Researcher: What surface does the binder cover on this target, a DUF1450 domain-containing protein from Thermococcus?

Modeller: A patch of helices and loops, where acidic and basic side chains mix with a few nonpolar ones. All structures here are computer models, and the binding effects are predicted from them rather than measured.

Researcher: The target sequence is: MGKNGCNVFPTAKVCKFCAGERLDDVVSILKRKGYEVSVEGCLGLCAKYDCGNINVIAGKVEISVRNMEELETAVGGGV

The starting binder, an antibody Fv, is: VH: QVQLVQSGAEVKKPGASVKVSCKAFGYTITRHYIHWVRQAPGQGLEWVGWISGYNGKTNYAQKFQGRVTMTRDTSISTAYMELSRLRSDDTAVYYCARRGDGGPGFAIWGQGTMVTVSS VL: DIQMTQSPSSVSASVGDRVTIACRASESVGNILNWYQQRPGKAPQLLIYAASKLHSGVPSRFSGSGSGTDFTLTINSLQPEDFATYYCQQIFGQTYTFGGGTKLEIK

Backbone model:
Amino acid sequence: MGKNGCNVFPTAKVCKFCAGERLDDVVSILKRKGYEVSVEGCLGLCAKYDCGNINVIAGKVEISVRNMEELETAVGGGV
Amino acid sequence: QVQLVQSGAEVKKPGASVKVSCKAFGYTITRHYIHWVRQAPGQGLEWVGWISGYNGKTNYAQKFQGRVTMTRDTSISTAYMELSRLRSDDTAVYYCARRGDGGPGFAIWGQGTMVTVSS
Amino acid sequence: DIQMTQSPSSVSASVGDRVTIACRASESVGNILNWYQQRPGKAPQLLIYAASKLHSGVPSRFSGSGSGTDFTLTINSLQPEDFATYYCQQIFGQTYTFGGGTKLEIK
């Protein structure tokens, strides 16, 4: 995939502290959308967004959403 | 409107089990987590655990490991908490609760289910 | 488990008073700290989430502050309906915990 792909899916970084109980499901959603997922500690997104949100960096795009349905919509296009 | 409605009060003897239900209205149970919180008479709130509506995965407070089982039946939008080998100090109101649509707070609570354990 | 310690355990106050309730976590919880109000015989109601954000419909006389380990709920100009028990809660860790509660009574 990465060697020959013009459309290599980038890494999604997930704040585990923000995701809380939702972490495994968040990771599953992002993997299904084609991201390589990296579970991180602090991403610094809480200073800008709500720490209770699902806070993700999908590729280079910061995503902060209230629930997993909003996450699916926000990453619906994948890469 | 989002609502959680719990089963009625239960009276149990020590050593028995109890299963409390929590029926969800106005939202898709498979996209949310249900938390269980109990409160003994005159005492504070104590988190028991959560169940994922997505896949049924659970996480329990250490105190309840081995005695609590949480399940859900998505076809009837219902979560359950079963507590076994009941003791008198399990007498409490048991609540189900859910996060709201923003932030980490439990904005939605069931009405509570009184479980009384007495000889 | 992250332990949450509330103080005071009870407080007597009059309508119009300003009251401050403290909550201390045994380790940092960032700002993932909630406050609840519970009236006798009722389920808890969310007041404040993420340490300082008011839940929809909560009067502006309630405010929250703090981060890390030390958190404060402040009620300005107490009203008769504010006499209740207040709980903090962290949901930062693997398991979630409540403070022991603070009962606010009319003097």

HC and LC mark the binder's heavy and light chains, each numbered sequentially. What would you anticipate from the swap HC Arg99Ser, in CDR-H3?

Modeller: The starting design, our baseline, has no reliable pose, so its contacts are unknown. The prediction for this swap is a decline. Serine gives up both reach and positive charge, though I cannot tie that to a contact.

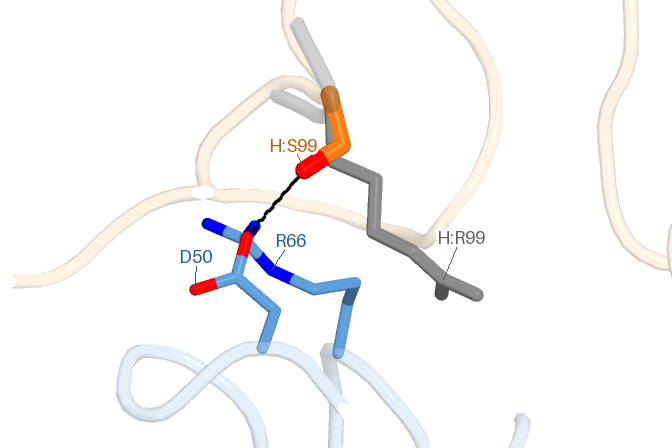
HC Arg99Ser near target Asp50 and Arg66, with the old binder laid onto the new pose, the old side chain gray, the new orange and target residues blue. Only one of the repeated predictions is pictured each time, with dashes for its possible hydrogen bonds; the text counts only contacts that most of the models share.

Researcher: Is HC Trp50Arg + HC Tyr54Ile, in CDR-H2, predicted to be stronger or weaker than the baseline?

Modeller: Weaker. Two aromatic rings disappear together, and with the pose still uncertain, neither can be singled out.

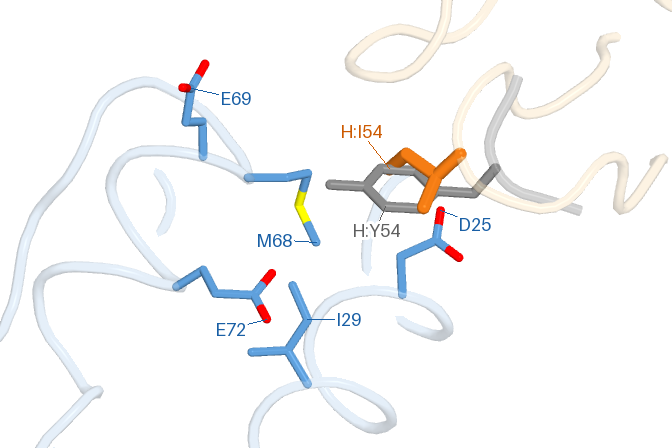
HC Tyr54Ile with target Asp25, Ile29 and Met68.

Researcher: Does HC Arg31Lys + HC Arg99Thr, in CDR-H1 and CDR-H3, improve affinity?

Modeller: No, predicted affinity drops. The first swap keeps its charge and the second loses it, but there is no dependable interface to show which matters.

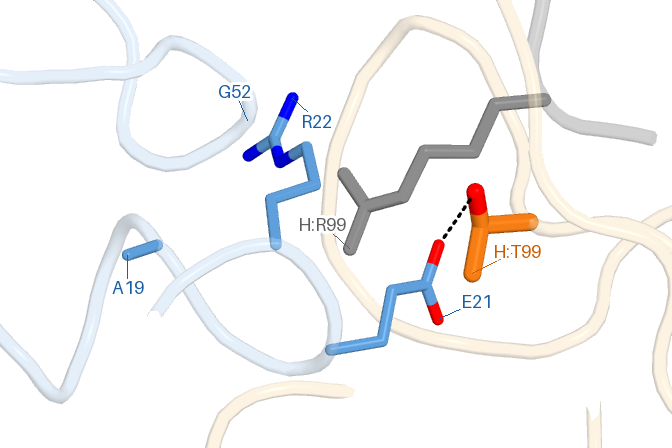
HC Arg99Thr with target Ala19, Glu21, Arg22 and Gly52.

Researcher: Compared with the baseline, does HC Pro104Asp in CDR-H3 bind better?

Modeller: No, modelled binding declines. Aspartate frees the backbone and adds a negative charge, but its surroundings are unresolved.

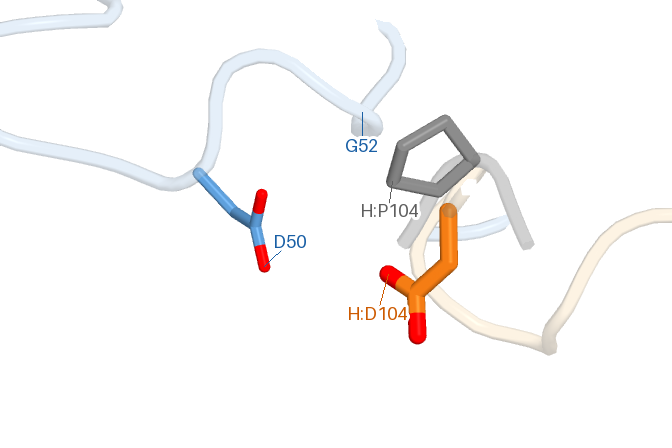
HC Pro104Asp with target Asp50 and Gly52.

Researcher: What is the impact of HC Tyr33Arg, in CDR-H1?

Modeller: Computed binding strength decreases. A flexible cation replaces an aromatic ring, with no trustworthy contacts to explain the cost.

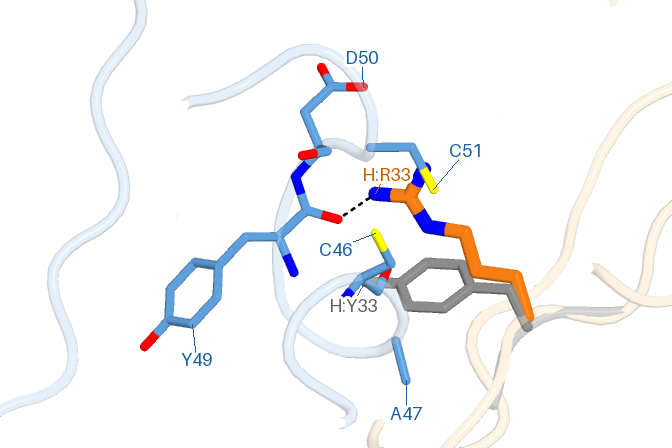
HC Tyr33Arg near target Cys46, Asp50 and Cys51, with the old binder laid onto the new pose.

Researcher: Does HC His35Met, in the same CDR, strengthen binding?

Modeller: No, predicted binding gets weaker. Methionine lacks histidine's hydrogen-bonding ring, which might matter, though the binder's placement remains unclear.

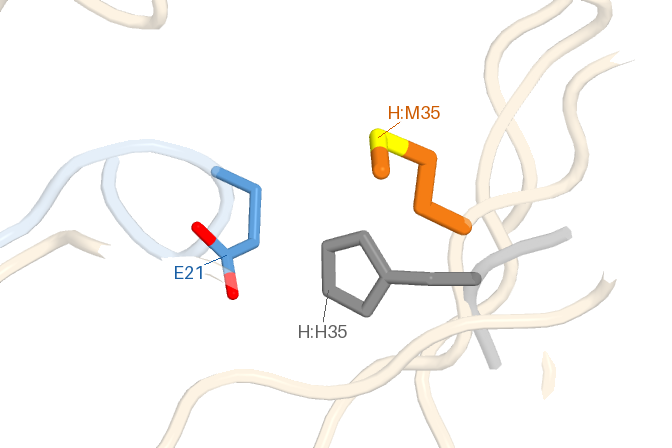
HC His35Met with target Glu21.

Researcher: What would you expect from HC Ser52Thr + LC Tyr49Arg, in CDR-H2 and the light framework?

Modeller: A predicted decline. One adds a methyl group and the other trades a ring for a charge. Without a settled pose, the cause stays open.

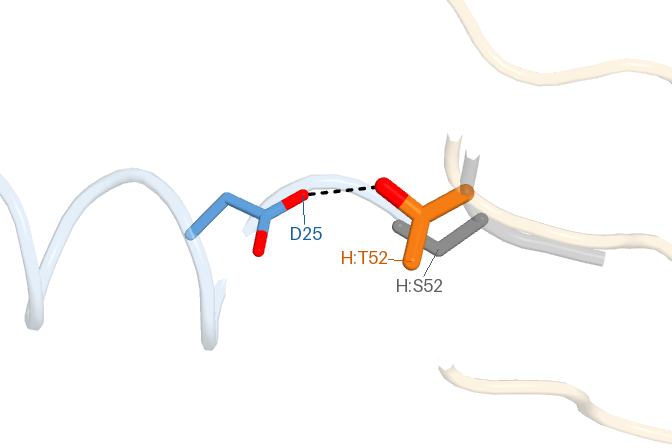
HC Ser52Thr with target Asp25.

Researcher: Is HC Arg99Tyr a stronger or weaker binder than the baseline?

Modeller: Weaker, by prediction. Its contacts are uncertain, but a large polar ring seems a poor substitute for arginine.

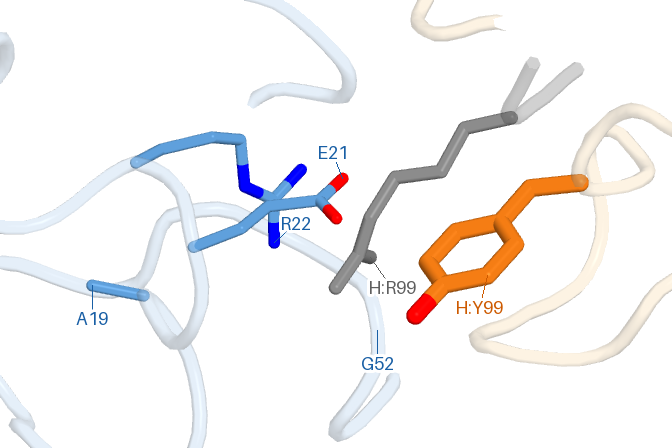
HC Arg99Tyr with target Ala19, Glu21, Arg22 and Gly52.

Researcher: Does HC Arg99Trp improve affinity?

Modeller: No, computed affinity drops, again without a reliable pose. Small and large neutral replacements both lose, which suggests that charge matters here.

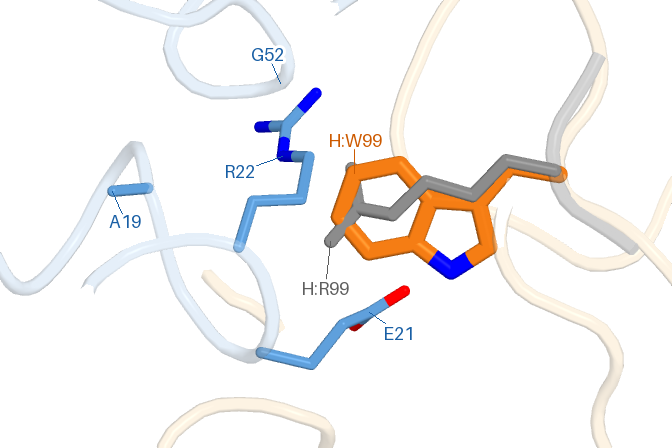
HC Arg99Trp with target Ala19, Glu21, Arg22 and Gly52.

Researcher: Against the baseline, is binding improved with HC Asn55Pro, in CDR-H2?

Modeller: No, it is predicted to decline. Proline restricts the backbone and removes a polar side chain. Either could hurt, and the structure is too uncertain to say.

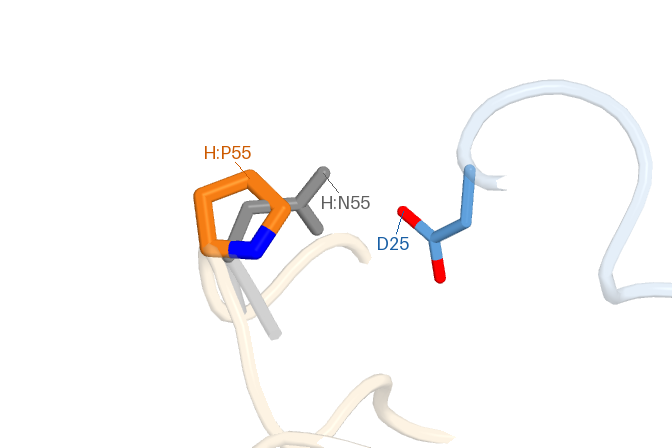
HC Asn55Pro with target Asp25.

Researcher: How does HC Gly103Val, in CDR-H3, affect binding strength?

Modeller: Predicted strength increases, and this design becomes the baseline. There is now a credible pose, in which the valine only grazes target Gly52. So little contact hardly explains the gain; replacing flexible glycine may instead steady the loop.

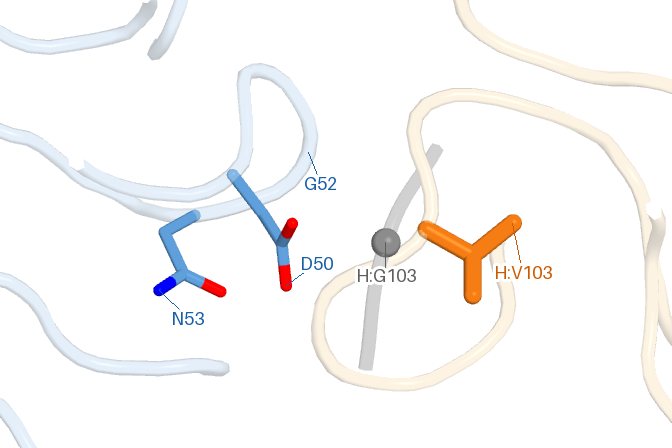
HC Gly103Val with target Asp50, Gly52 and Asn53.

Researcher: In that pose, HC Arg99 lies against target Glu21 and Arg22, forming a salt bridge with the first while close to the like charge of the second. Does HC Arg99Glu strengthen binding?

Modeller: No, modelled binding gets far weaker, and the pose becomes unreliable. Glutamate might seem to suit target Arg22, but replacing the bridge to Glu21 with repulsion probably outweighs that.

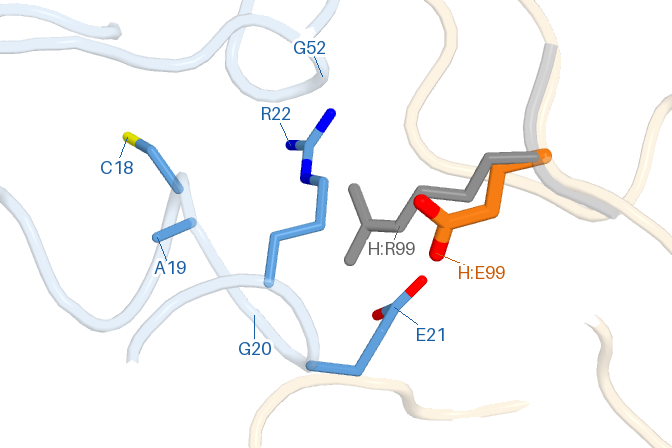
HC Arg99Glu laid onto the earlier design's pose, near target Glu21 and Arg22.

Researcher: What would you anticipate from HC Arg99Tyr on this baseline, replacing that same bridging arginine?

Modeller: A large predicted decline, also with no clear pose. Tyrosine offers bulk but cannot form a salt bridge. A need for positive charge beside target Glu21 would fit every replacement here, so the arginine stays.

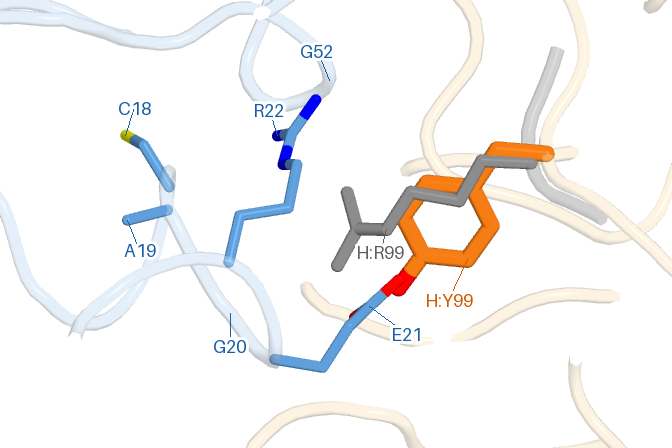
HC Arg99Tyr laid onto the earlier design's pose, near target Glu21 and Arg22.

Researcher: HC Arg31 rests on target Met68 and Glu69 and forms a salt bridge with Glu72. Is HC Arg31Tyr stronger or weaker?

Modeller: Far stronger in the prediction, and it is carried forward. Tyrosine lies against all three of those helical residues. HC Tyr33 gains contact with target Met68 as HC Tyr54 loses it, and HC Pro104 leaves target Cys51. Despite its acids, this patch seems to reward a broad ring over the methionine and glutamate carbons more than an ion pair.

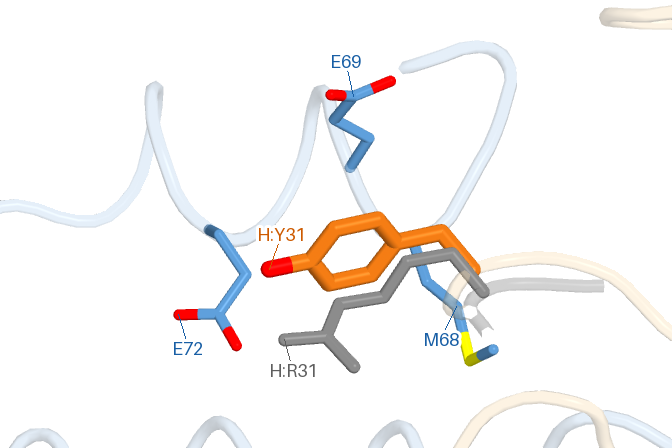
HC Arg31Tyr with target Met68, Glu69 and Glu72.

Researcher: HC Asp101, in CDR-H3, sits against target Arg66 and hydrogen-bonds to Asn67. Does HC Asp101Trp improve affinity?

Modeller: No, predicted affinity drops, so the baseline stands. Tryptophan merely brushes both residues, and HC Gly102 loses its backbone-to-backbone hydrogen bond with target Arg66, although HC Tyr54 regains target Met68. The bulky ring probably disrupts a close polar fit along this target loop.

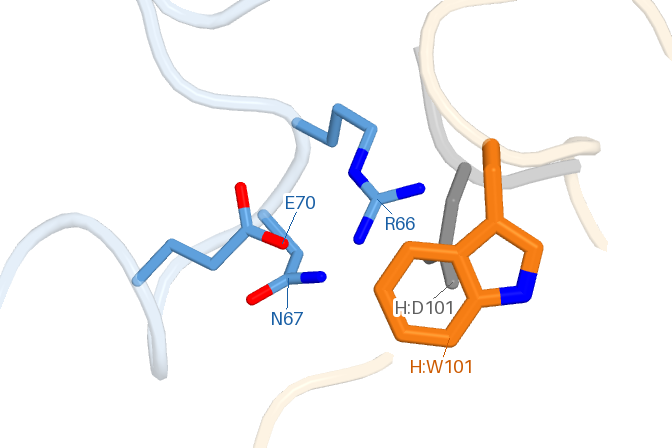
HC Asp101Trp with target Arg66, Asn67 and Glu70.

Researcher: HC Asn55 hydrogen-bonds to target Asp25. LC Tyr96, in CDR-L3, touches target Glu21 and hydrogen-bonds to its side chain and backbone. Does HC Asn55Ser + LC Tyr96Trp bind better than the baseline?

Modeller: Yes, computed binding improves, and both swaps are kept. Serine preserves the bond to target Asp25. Tryptophan stays against Glu21 without tyrosine's hydrogen bonds, and HC Tyr54 gains contact with target Met68. Better packing may outweigh the lost bonds, but neither swap can take the credit alone.

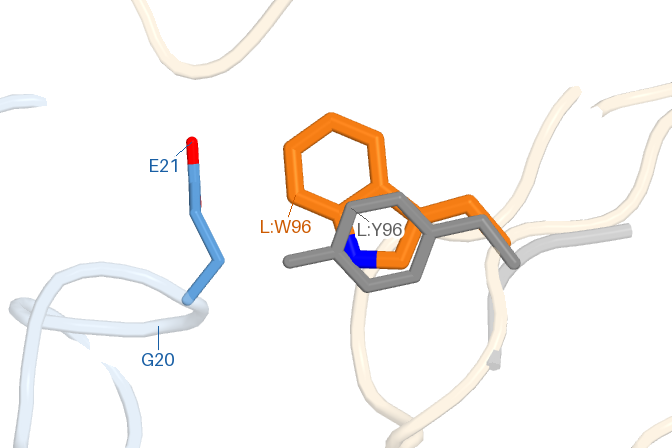
LC Tyr96Trp with target Gly20 and Glu21.

Researcher: HC His32, in CDR-H1, contacts target Asn67, and LC Phe92, in CDR-L3, leans on target Phe17. What is the impact of HC His32Asp + LC Phe92Gly?

Modeller: Predicted strength is about the same, and the baseline is unchanged. The aspartate finds no steady partner, and glycine scarcely reaches target Phe17. Hydrogen bonds also vanish from HC Tyr33 to the target Glu21 backbone and from HC Asp101 to target Asn67. These losses do not explain the level outcome.

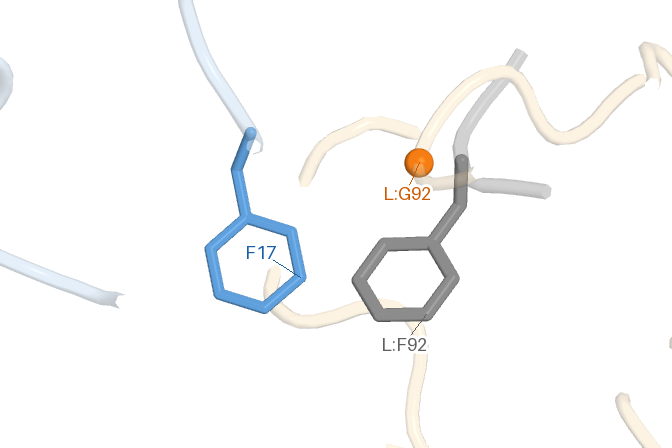
LC Phe92Gly with target Phe17.

Researcher: HC Pro104 sits on target Gly52, while LC Ile32, in CDR-L1, only skims target Phe17. Does HC Pro104Ala + LC Ile32Arg strengthen binding?

Modeller: Yes, modelled binding strengthens, and both swaps join the baseline. Alanine lightly touches target Cys51 and Gly52, and arginine settles against Phe17. LC Tyr49 now contacts and hydrogen-bonds to target Asp50, which also gains a salt bridge from LC Lys53. Arginine's flat, charged end may suit the aromatic ring, and alanine may let the light chain approach, but their effects cannot be separated.

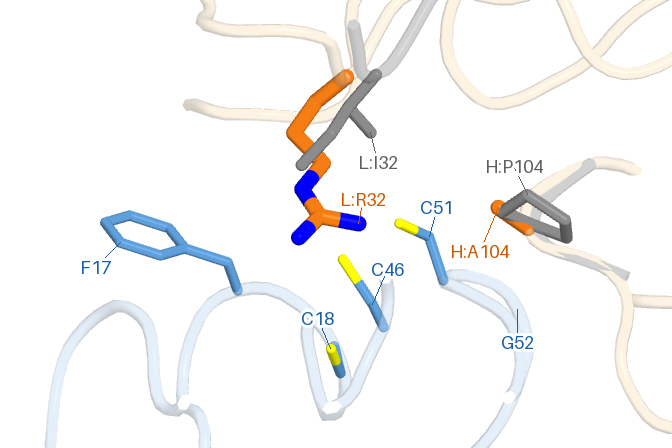
HC Pro104Ala + LC Ile32Arg with target Phe17, Cys51 and Gly52.

Researcher: Which design is best overall?

Modeller: That one, carrying HC Arg31Tyr + HC Asn55Ser + HC Gly103Val + HC Pro104Ala + LC Ile32Arg + LC Tyr96Trp. It is predicted to bind far better than the start, with a confidently modelled interface.

Its sequence is: VH: QVQLVQSGAEVKKPGASVKVSCKAFGYTITYHYIHWVRQAPGQGLEWVGWISGYSGKTNYAQKFQGRVTMTRDTSISTAYMELSRLRSDDTAVYYCARRGDGVAGFAIWGQGTMVTVSS VL: DIQMTQSPSSVSASVGDRVTIACRASESVGNRLNWYQQRPGKAPQLLIYAASKLHSGVPSRFSGSGSGTDFTLTINSLQPEDFATYYCQQIFGQTWTFGGGTKLEIK

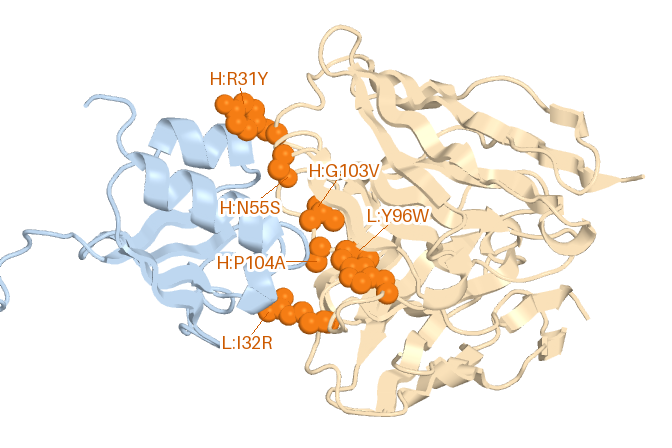
The whole final complex, with the target pale blue, the binder pale orange and side chains that differ from the start as orange spheres.

Researcher: What does this target want from a binder?

Modeller: The predictions favor surrounding target Glu21 with a positive charge from HC Arg99, hydrogen bonds from HC Tyr33 and HC His35, and rings from HC Trp50 and LC Trp96. Target Asp25 takes hydrogen bonds from HC Tyr33, HC Ser52 and HC Ser55, while target Asp24 pairs with HC Lys57.

They also favor aromatic cover around target Met68, most clearly tyrosine at HC 31, alongside HC Tyr33 and HC Tyr54. In CDR-H3, they prefer compact aspartate to tryptophan at HC 101, beside target Arg66 and Asn67, and valine to glycine at HC 103. LC Arg32 and LC Phe92 meet target Phe17, while LC Tyr49 and LC Lys53 hold target Asp50. HC Ser55 with LC Trp96, and HC Ala104 with LC Arg32, are supported only as pairs.

Above all, the predictions argue against replacing HC Arg99. With less structural support, they also disfavor arginine at HC 33, methionine at HC 35, proline at HC 55 and aspartate at HC 104.